Target, a HutD/Ves family protein from unclassified Mameliella: MNHACRFIGPEDWTDMAWRNGGGTTSDICAEMRDGTLFWRLSTAIVDRDGPYSVFPGLTRISTVIEGRGTRIAKAGTDDWHEIAPLVPTSIDGTRPIEGRLVNGPVRYLNLFFDPVRLAGRVSVIRLNGSVRSENAPSAIFCVVGRCAIATSPRFSINAKTLAMDIPARTLLTGAATLLSVVLHPT
Starting binder, a 64-residue minibinder: SELEEMKKRYDLFYSLSTDVRKIFRKIKERLKKMGSEDSEKLIKEARKIYKEIIRLLWRFILSH

Structure prediction before any mutation:
């Protein structure tokens, strides 16, 4: 049922090493619909320069949540773009991408979704006190700190914990850096 | 094409892995309702098995 998984902590991530040895991906959550991948949330540690995996048919929004940032370019081009820490960046997941570290390893939070069926966005919330969540149902990922979520029943999340299926305009209280993820039909 | 085959493999992997994850979640919830000290130990063991199954699915479907 939809309420069986309200939050997912790092102890339940599934780790998969990249084929090229350039990093490790951990799956956090995914949803299938009509036999195909609808959306997926993952985290990845990238500890050296190199190519990123291609995910055919999916749009990717990547956010550096640990480390000093990266630069990316479509493979075979010289059009490098910076991904600064905590700046969500939309990337066409169907194209090969080269990545370079600005200064040391990074951790990404990655949202993948089927752009034919979904629109998605990722926003940063710098919580110090109380705010209301999005005007749509959302997921909240805690980057650092602690956040109380005023659902019924109420619960709190801390670093590296995802809270799912948060109703529109839910009160969030605490001191934390959060990523808000919204997906809606196109 | 090569991209279409790759997409089919990813779709197969996530179809199976999300079903396995749903089963593990149900096991966790039932064990938490029991409320004993043994519940946490059993959840830890079930988690190990769950992760092993996911790693096997990854190797079988995507490591070729």
């Amino acid at each position: 049922m939809n309420h069986a998984c309200r939050f997912i902590g790092p102890e339940d991530w599934t780790d998969m090493a990249w084929r090229n040895g350039g990093g490790t991906t951990s799956d956090i959550c995914a949803e299938m619909r009509d036999g195909t991948l609808f959306w997926r949330l993952s985290t990845a540690i990238v500890d050296r320069d190199g190519p990123y995996s291609v995910f055919p048919g999916l749009t990717r929004i990547s956010t550096v949540i640990e480390g000093r940032g990266t630069r990316i370019a479509k493979a075979g081009t010289d059009d490098w773009h910076e991904i600064a820490p905590l700046v969500p960046t939309s990337i066409d997941g169907t194209r090969p991408i080269e990545g370079r570290l600005v200064n040391g390893p990074v951790r990404y939070l990655n949202l993948f979704f089927d752009p034919v069926r979904l629109a998605g966005r990722v926003s940063v919330i710098r919580l110090n006190g109380s705010v209301r969540s999005e005007n749509a149902p959302s997921a909240i990922f805690c980057v650092v700190g602690r956040c109380a979520i005023a659902t019924s029943p109420r619960f709190s999340i801390n670093a590296k914990t995802l809270a799912m299926d948060i109703p529109a305009r839910t009160l969030l209280t605490g001191a934390a850096t959060l990523l808000s993820v919204v997906l809606h039909p196109t | 094409s090569e991209l279409e085959e790759m997409k089919k493999r990813y779709d197969l992997f996530y179809s199976l892995s999300t079903d396995v994850r749903k089963i593990f979640r149900k096991i966790k919830e039932r064990l938490k309702k029991m409320g004993s000290e043994d519940s946490e130990k059993l959840i830890k063991e079930a988690r190990k098995i769950y992760k092993e199954i996911i790693r096997l699915l990854w190797r079988f479907i995507l490591s070729h």

The binder lays two helices against the target. Helix 1 does most of the touching. Near its start, M6, K7 and Y10 rest on the target's loop residues F55 and P56. In its middle, D11 hydrogen-bonds to the backbone of L37, while Y14 reaches into a patch formed by D27, A30, L37 and R40, packing there and hydrogen-bonding to D27 and R40. Further along, K28 forms a salt bridge with the target's D12. Helix 2 adds R47 and K51 around E11 and D12, Y50 and I54 against T14, and W58 against M16. The site is therefore mixed: greasy loop residues at one end, acidic residues at the other, and a strand surface between them that offers both charge and hydrophobic contact.

The structures and the outcomes below are all computed: each effect is a model's judgment of the predicted interface, and no experiment stands behind it. Mutations are made on the working design, which changes only when a variant is predicted to be better.

The first variant carries D11N + S15G. Introduced into the starting binder, the pair gives a predicted affinity that is improved, so both mutations are carried forward. Both positions are in helix 1. N11 keeps what D11 had, packing on T36 and hydrogen-bonding to the backbone of L37. G15 gives up most of the serine's contact with M32. Elsewhere, L3 now packs on P56, and Y10 gains L37 and a hydrogen bond to the backbone of P56. One likely factor is that asparagine can hold the same hydrogen bond without carrying a charge, but the two mutations came together and neither can claim the gain.

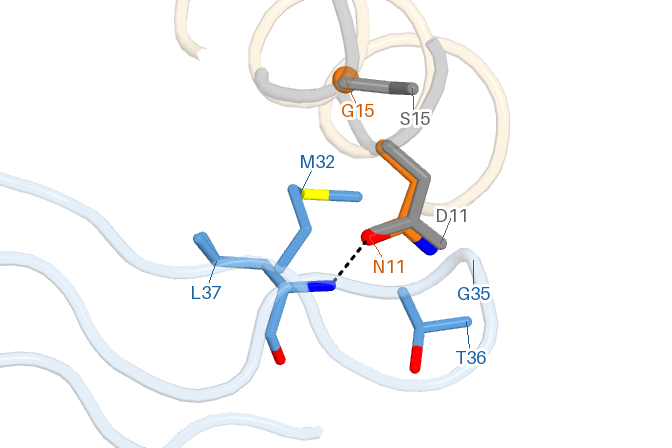
D11N + S15G, with the old side chains in gray, the new ones in orange and the target's M32, G35, T36 and L37 in blue. The close-ups each come from a single predicted structure, whose polar contacts are dashed; the text goes by what most predictions agree on, which may be fewer bonds.

Next comes Y14K + L62S. What happens to predicted binding is that it goes down, and by a large margin, so the working design stays as it was. Y14 packs on D27, L37 and R40 of the target and hydrogen-bonds to D27 and R40. With lysine there, the model no longer settles on a placement, so no new contacts can be read. L62, in helix 2, had no lasting contact to lose. The likelier cause is position 14, where lysine brings a positive charge and no aromatic ring.

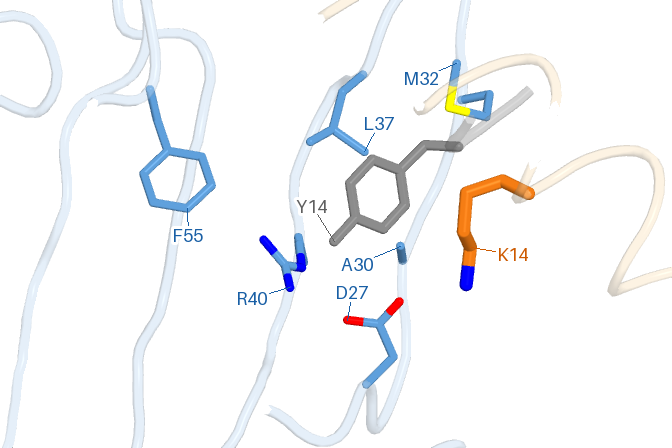
Y14K, shown with the target's D27, A30, M32, L37, R40 and F55.

Now Y10F + T18V + R25Q, all in helix 1. Once these are made, the modelled interaction with the target is undermined, and the working design is kept. Y10 had packed on L37, F55, P56 and L58 and hydrogen-bonded to the backbone of P56; F10 holds none of these steadily. V18 keeps A30 and adds M32, and Q25 packs on C5. The losses at position 10 fit the result, but three mutations arrived together, so the cause remains open.

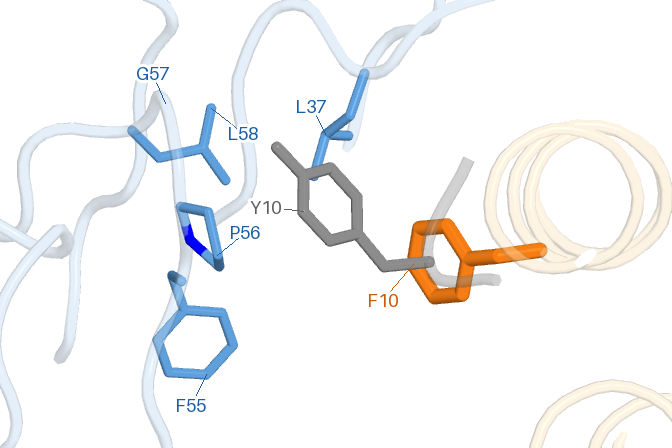
Y10F, shown with the target's L37, F55, P56, G57 and L58.

The variant M6L + T18V + R25F appears inconsequential for predicted binding, and it isn't adopted. L6 still packs on P56 but loses V54. V18 again touches A30 and M32. R25 had sat near the target's R6, positive beside positive; F25 packs on A4 and D12 instead. Y10 meanwhile loses L37, L58 and its hydrogen bond to P56. Gains and losses may simply offset one another.

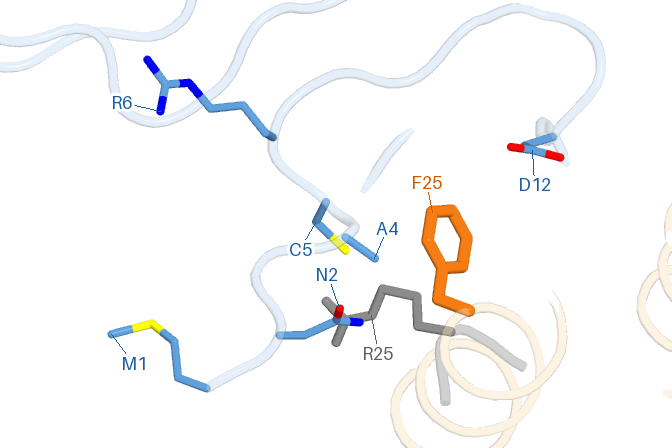
R25F, shown with the target's M1, N2, A4, C5, R6 and D12.

Y14E + R21M + Y50H touches both helices. What this variant does to predicted binding, relative to the working design, is reduce it severely, so nothing is carried forward. Y14 has the contacts described above, R21 only grazes the target, and Y50 packs on T14. None of the three replacements is placed with confidence. Glutamate would put a negative charge near the target's D27, a plausible source of repulsion, though the other two mutations may also contribute.

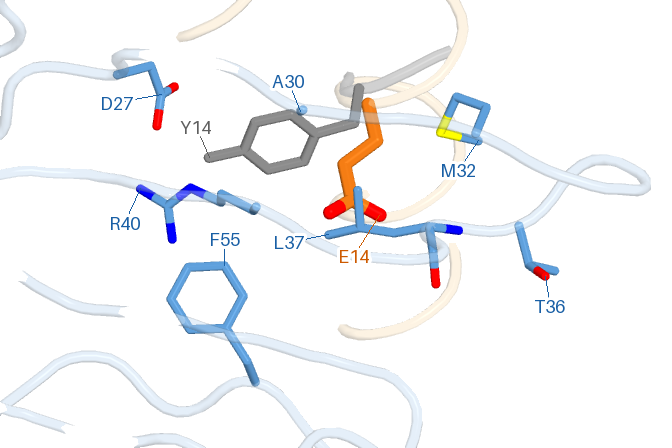
Y14E, laid onto the earlier design's pose, with the target's D27, A30, M32, T36, L37, R40 and F55.

The binder is then changed by L3M + Y14R + R55M. What follows for predicted binding is a large impairment, and the working design stands. L3 had packed on P56, and R55, in helix 2, had made only slight contact with D15. Again the model gives no dependable placement for the new side chains. Arginine at 14 is long and positively charged and, like lysine, lacks the tyrosine's aromatic ring, which may be what this patch misses.

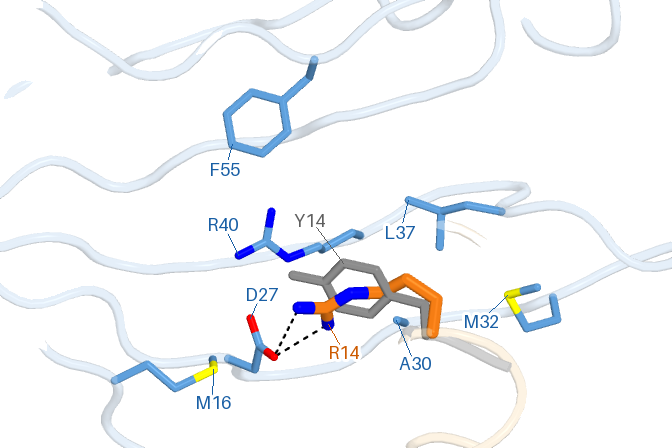
Y14R, shown with the target's M16, D27, A30, M32, L37, R40 and F55.

N11T + I54T puts one mutation in each helix. Introduced into the working design, it gives a predicted affinity that is compromised, so N11 and I54 stay. T11 only brushes M32, G35 and T36, and the hydrogen bond to the backbone of L37 is gone. T54 still packs on T14. K7 also loses P56, and K28 loses its salt bridge with D12. Threonine's shorter side chain may not reach as asparagine's does, but I54T came along with it and could share the blame.

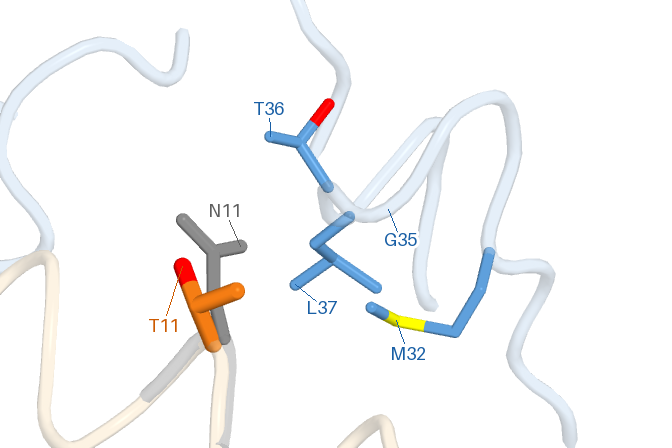
N11T, shown with the target's M32, G35, T36 and L37.

With L3Y + Y10Q + R47M, what happens to predicted binding is that it goes down, and the working design is unchanged. Y3 actually gains contacts, packing on P56 and T94 and hydrogen-bonding to the backbone of G57. Q10 keeps L37 and the hydrogen bond to P56's backbone but loses its packing on F55, P56 and L58. In helix 2, R47 had packed on E11 and formed a salt bridge with D12; M47 is barely in touch with D12. An uncharged methionine can't replace that salt bridge, which is one possible reason among several.

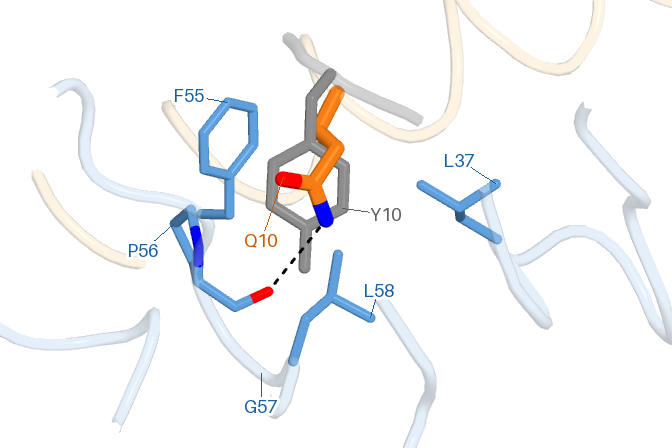
Y10Q, shown with the target's L37, F55, P56, G57 and L58.

Y50K + S63Y lies entirely in helix 2. Once it is made, the modelled interaction is preserved much as in the working design, which is therefore kept. Y50 had packed on T14; K50 forms a salt bridge with D12 instead, as its positive charge allows, while K28 loses its own. S63 hydrogen-bonds to R19 through its backbone, and Y63 does the same while also packing on R19. One salt bridge to D12 seems to have been traded for another.

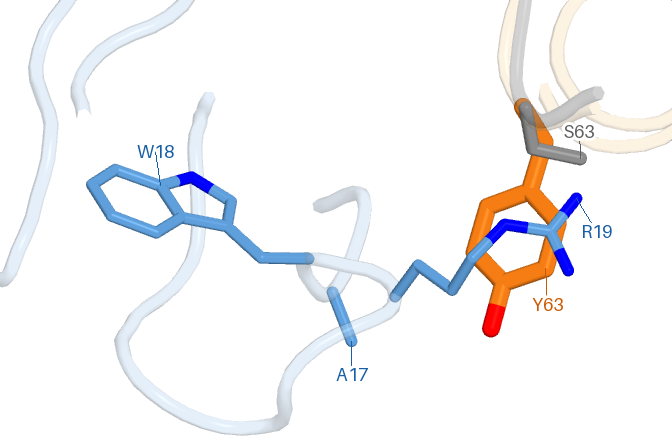
S63Y, shown with the target's A17, W18 and R19.

Y10I + W58Y appears inconsequential for predicted binding, so neither mutation is carried forward. I10 keeps only F55 out of all that Y10 touched, while Y58 packs on M16 as W58 did. The contacts don't explain why so large a loss at position 10 costs so little here. The result also cautions against blaming the earlier Y10F variant on the tyrosine's missing hydroxyl alone.

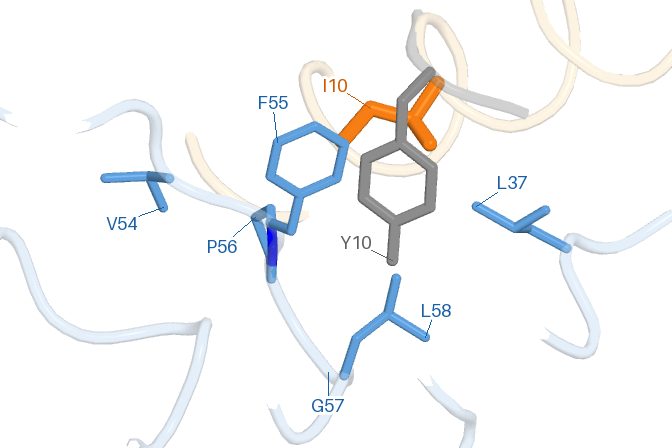
Y10I, shown with the target's L37, V54, F55, P56, G57 and L58.

Y14F + R25Q returns to the middle of helix 1. What it does to predicted binding, relative to the working design, is essentially nothing, and the working design stays. F14 loses both hydrogen bonds, to D27 and R40, yet still packs on L37 and R40. Q25 makes no lasting contact. This is an informative comparison: phenylalanine differs from tyrosine only by the hydroxyl, so the aromatic ring appears to matter more here than the hydrogen bonds.

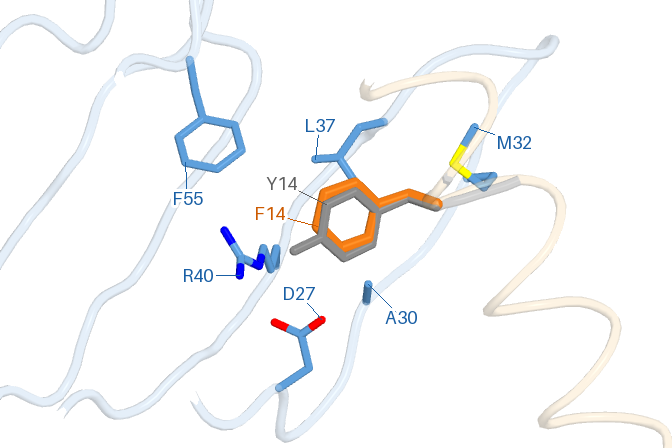
Y14F, shown with the target's D27, A30, M32, L37, R40 and F55.

The binder is changed by L3A + E29R + L62K. What follows for predicted binding is no net effect, and the mutations are left behind. A3 still packs on P56 despite its smaller side chain. Positions 29 and 62 have no lasting contact before or after, even though both charges change, which suggests that they lie outside the working interface. Small shifts occur elsewhere: R21 picks up I8, and Y10 lets go of P56.

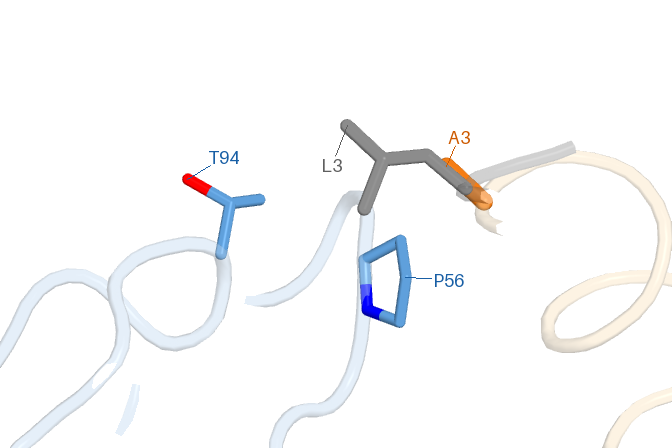
L3A, shown with the target's P56 and T94.

M6L + F24Y + R25F is again all in helix 1. Introduced into the working design, it gives a predicted affinity that is improved, and all three mutations are carried forward. L6 packs on P56, without V54. F24 had hardly met D12, whereas Y24 both packs on it and hydrogen-bonds to it. F25 packs on D12 as well, in place of an arginine sitting near R6. Y10 loses L37, L58 and its hydrogen bond to P56. M6L and R25F made little difference earlier alongside T18V, so F24Y is a reasonable suspect: its hydroxyl gives the acidic D12 a hydrogen-bonding partner. It was never tested alone, though.

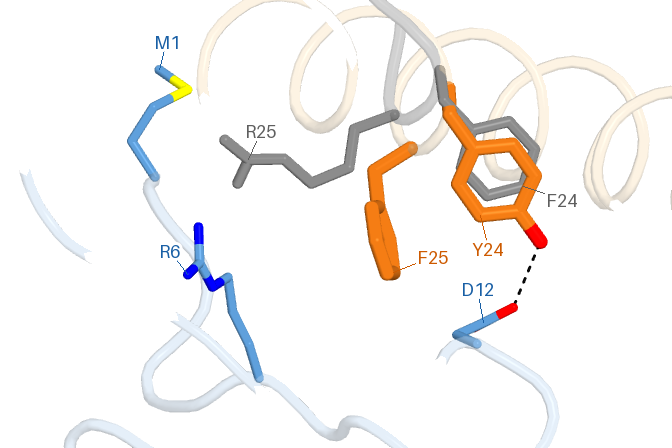
R25F and F24Y, shown with the target's M1, R6 and D12.

On this new working design, T18V + S63G + H64N is tried. What happens to predicted binding is that it stays put, so the working design does too. T18 packs on A30 and M32, and V18 does exactly the same. At the end of the chain, G63 gains a hydrogen bond from its backbone to R19, and N64 just grazes R19. Valine and threonine are similar in size, which fits the unchanged contacts.

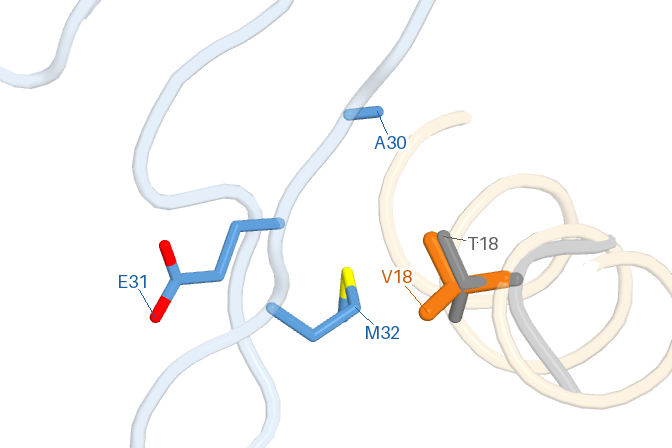
T18V, shown with the target's A30, E31 and M32.

Now L6N + Y14A + R21F. Once these are made, the modelled interaction is badly undermined, and none is kept. N6 loses P56. A14 retains only faint contact with M32 and L37, having lost the hydrogen bonds and the broad packing of Y14. F21 swaps a hydrogen bond to the backbone of I28 for packing on I8. Y10 picks up a hydrogen bond to R40, which evidently doesn't compensate. Alanine is simply too small to fill a tyrosine's place, a likely major factor, though the other two losses may add to it.

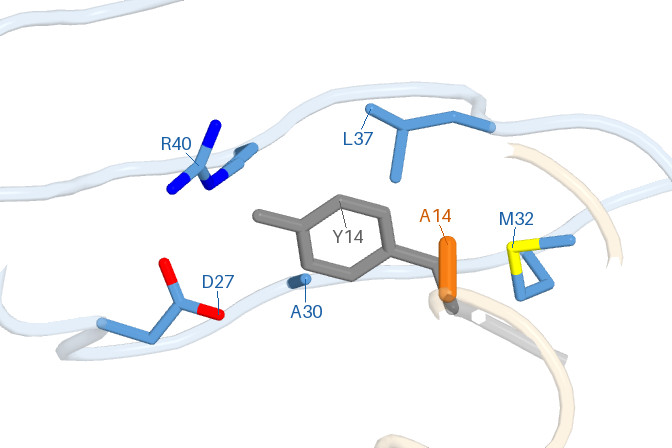
Y14A, shown with the target's D27, A30, M32, L37 and R40.

S17Q + T18V + R59E appears inconsequential for predicted binding, and the working design is retained. S17 had no lasting contact; Q17 hydrogen-bonds to D27. V18 once more matches T18, and position 59, in helix 2, stays clear of the target even with its charge reversed. Y10 regains L37, L58 and the hydrogen bond to P56's backbone, while Y14 loses A30. Extra contacts, evidently, don't guarantee a better prediction.

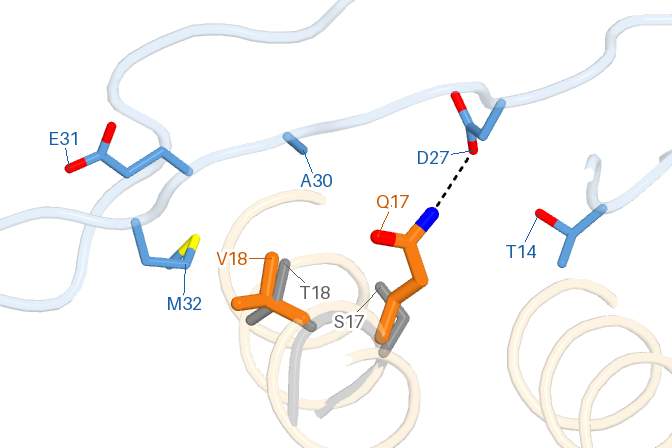
T18V and S17Q, shown with the target's T14, D27, A30, E31 and M32.

W58Y + S63G + H64N sits at the far end of helix 2 and the tail. What it does to predicted binding, relative to the working design, is essentially nothing, so it isn't carried forward. Y58 packs on M16 just as W58 does, consistent with either aromatic ring serving there. G63 has no lasting contact, and N64 only skims R19.

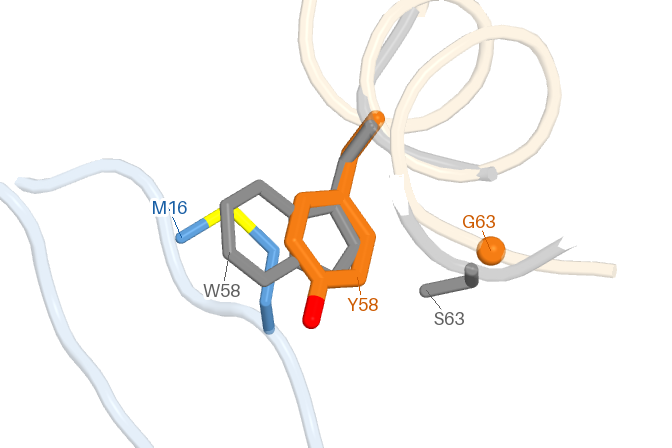
W58Y and S63G, shown with the target's M16.

The best design overall is thus the one that gained M6L + F24Y + R25F on top of D11N + S15G. It is predicted to be far better than the starting binder, with a confidently modelled interface.

Final binder: SELEELKKRYNLFYGLSTDVRKIYFKIKERLKKMGSEDSEKLIKEARKIYKEIIRLLWRFILSH

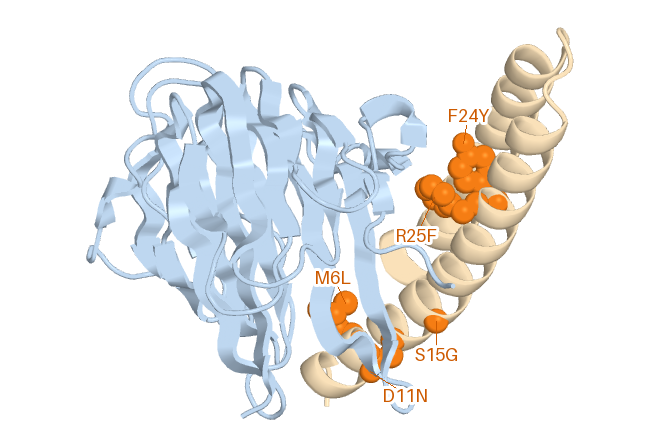
The whole final complex, with the target in pale blue, the binder in pale orange and the side chains that differ from the start as orange spheres.

What does this target want from a binder? Above all, the predictions favor an aromatic residue at binder position 14, set among the target's D27, A30, L37 and R40. Tyrosine and phenylalanine both hold up; lysine, glutamate, arginine and alanine each appear in variants that fall far behind, always with companion mutations.

At position 11, they favor a side chain that hydrogen-bonds to the backbone of L37. Asparagine does this in the best design, and threonine loses it in a weaker variant, though not as a lone change. Around the target's acidic E11 and D12, positive or hydrogen-bonding side chains make sense: K28, R47, K51 and Y24 all work there in the final model. Losing R47's charge coincides with a poorer prediction, again in mixed company, and K28 and K51 were never varied.

Against P56, modest hydrophobic side chains at positions 3 and 6 suffice, and even alanine is tolerated at 3. Position 10 is harder to read: tyrosine is in the best design, phenylalanine and glutamine appear in weaker variants, and isoleucine costs nothing noticeable. Threonine or valine suits position 18, beside A30 and M32, and tryptophan or tyrosine suits 58, against M16. Positions 29, 59, 62, 63 and 64 look permissive.

The main thing to avoid is replacing the aromatic ring at 14 with a charged or very small side chain. The next is giving up the hydrogen bond at 11 or the positive charge at 47 without good reason. It is also unwise to judge a mutation by counting contacts, since several variants here gain some and are predicted to bind no better.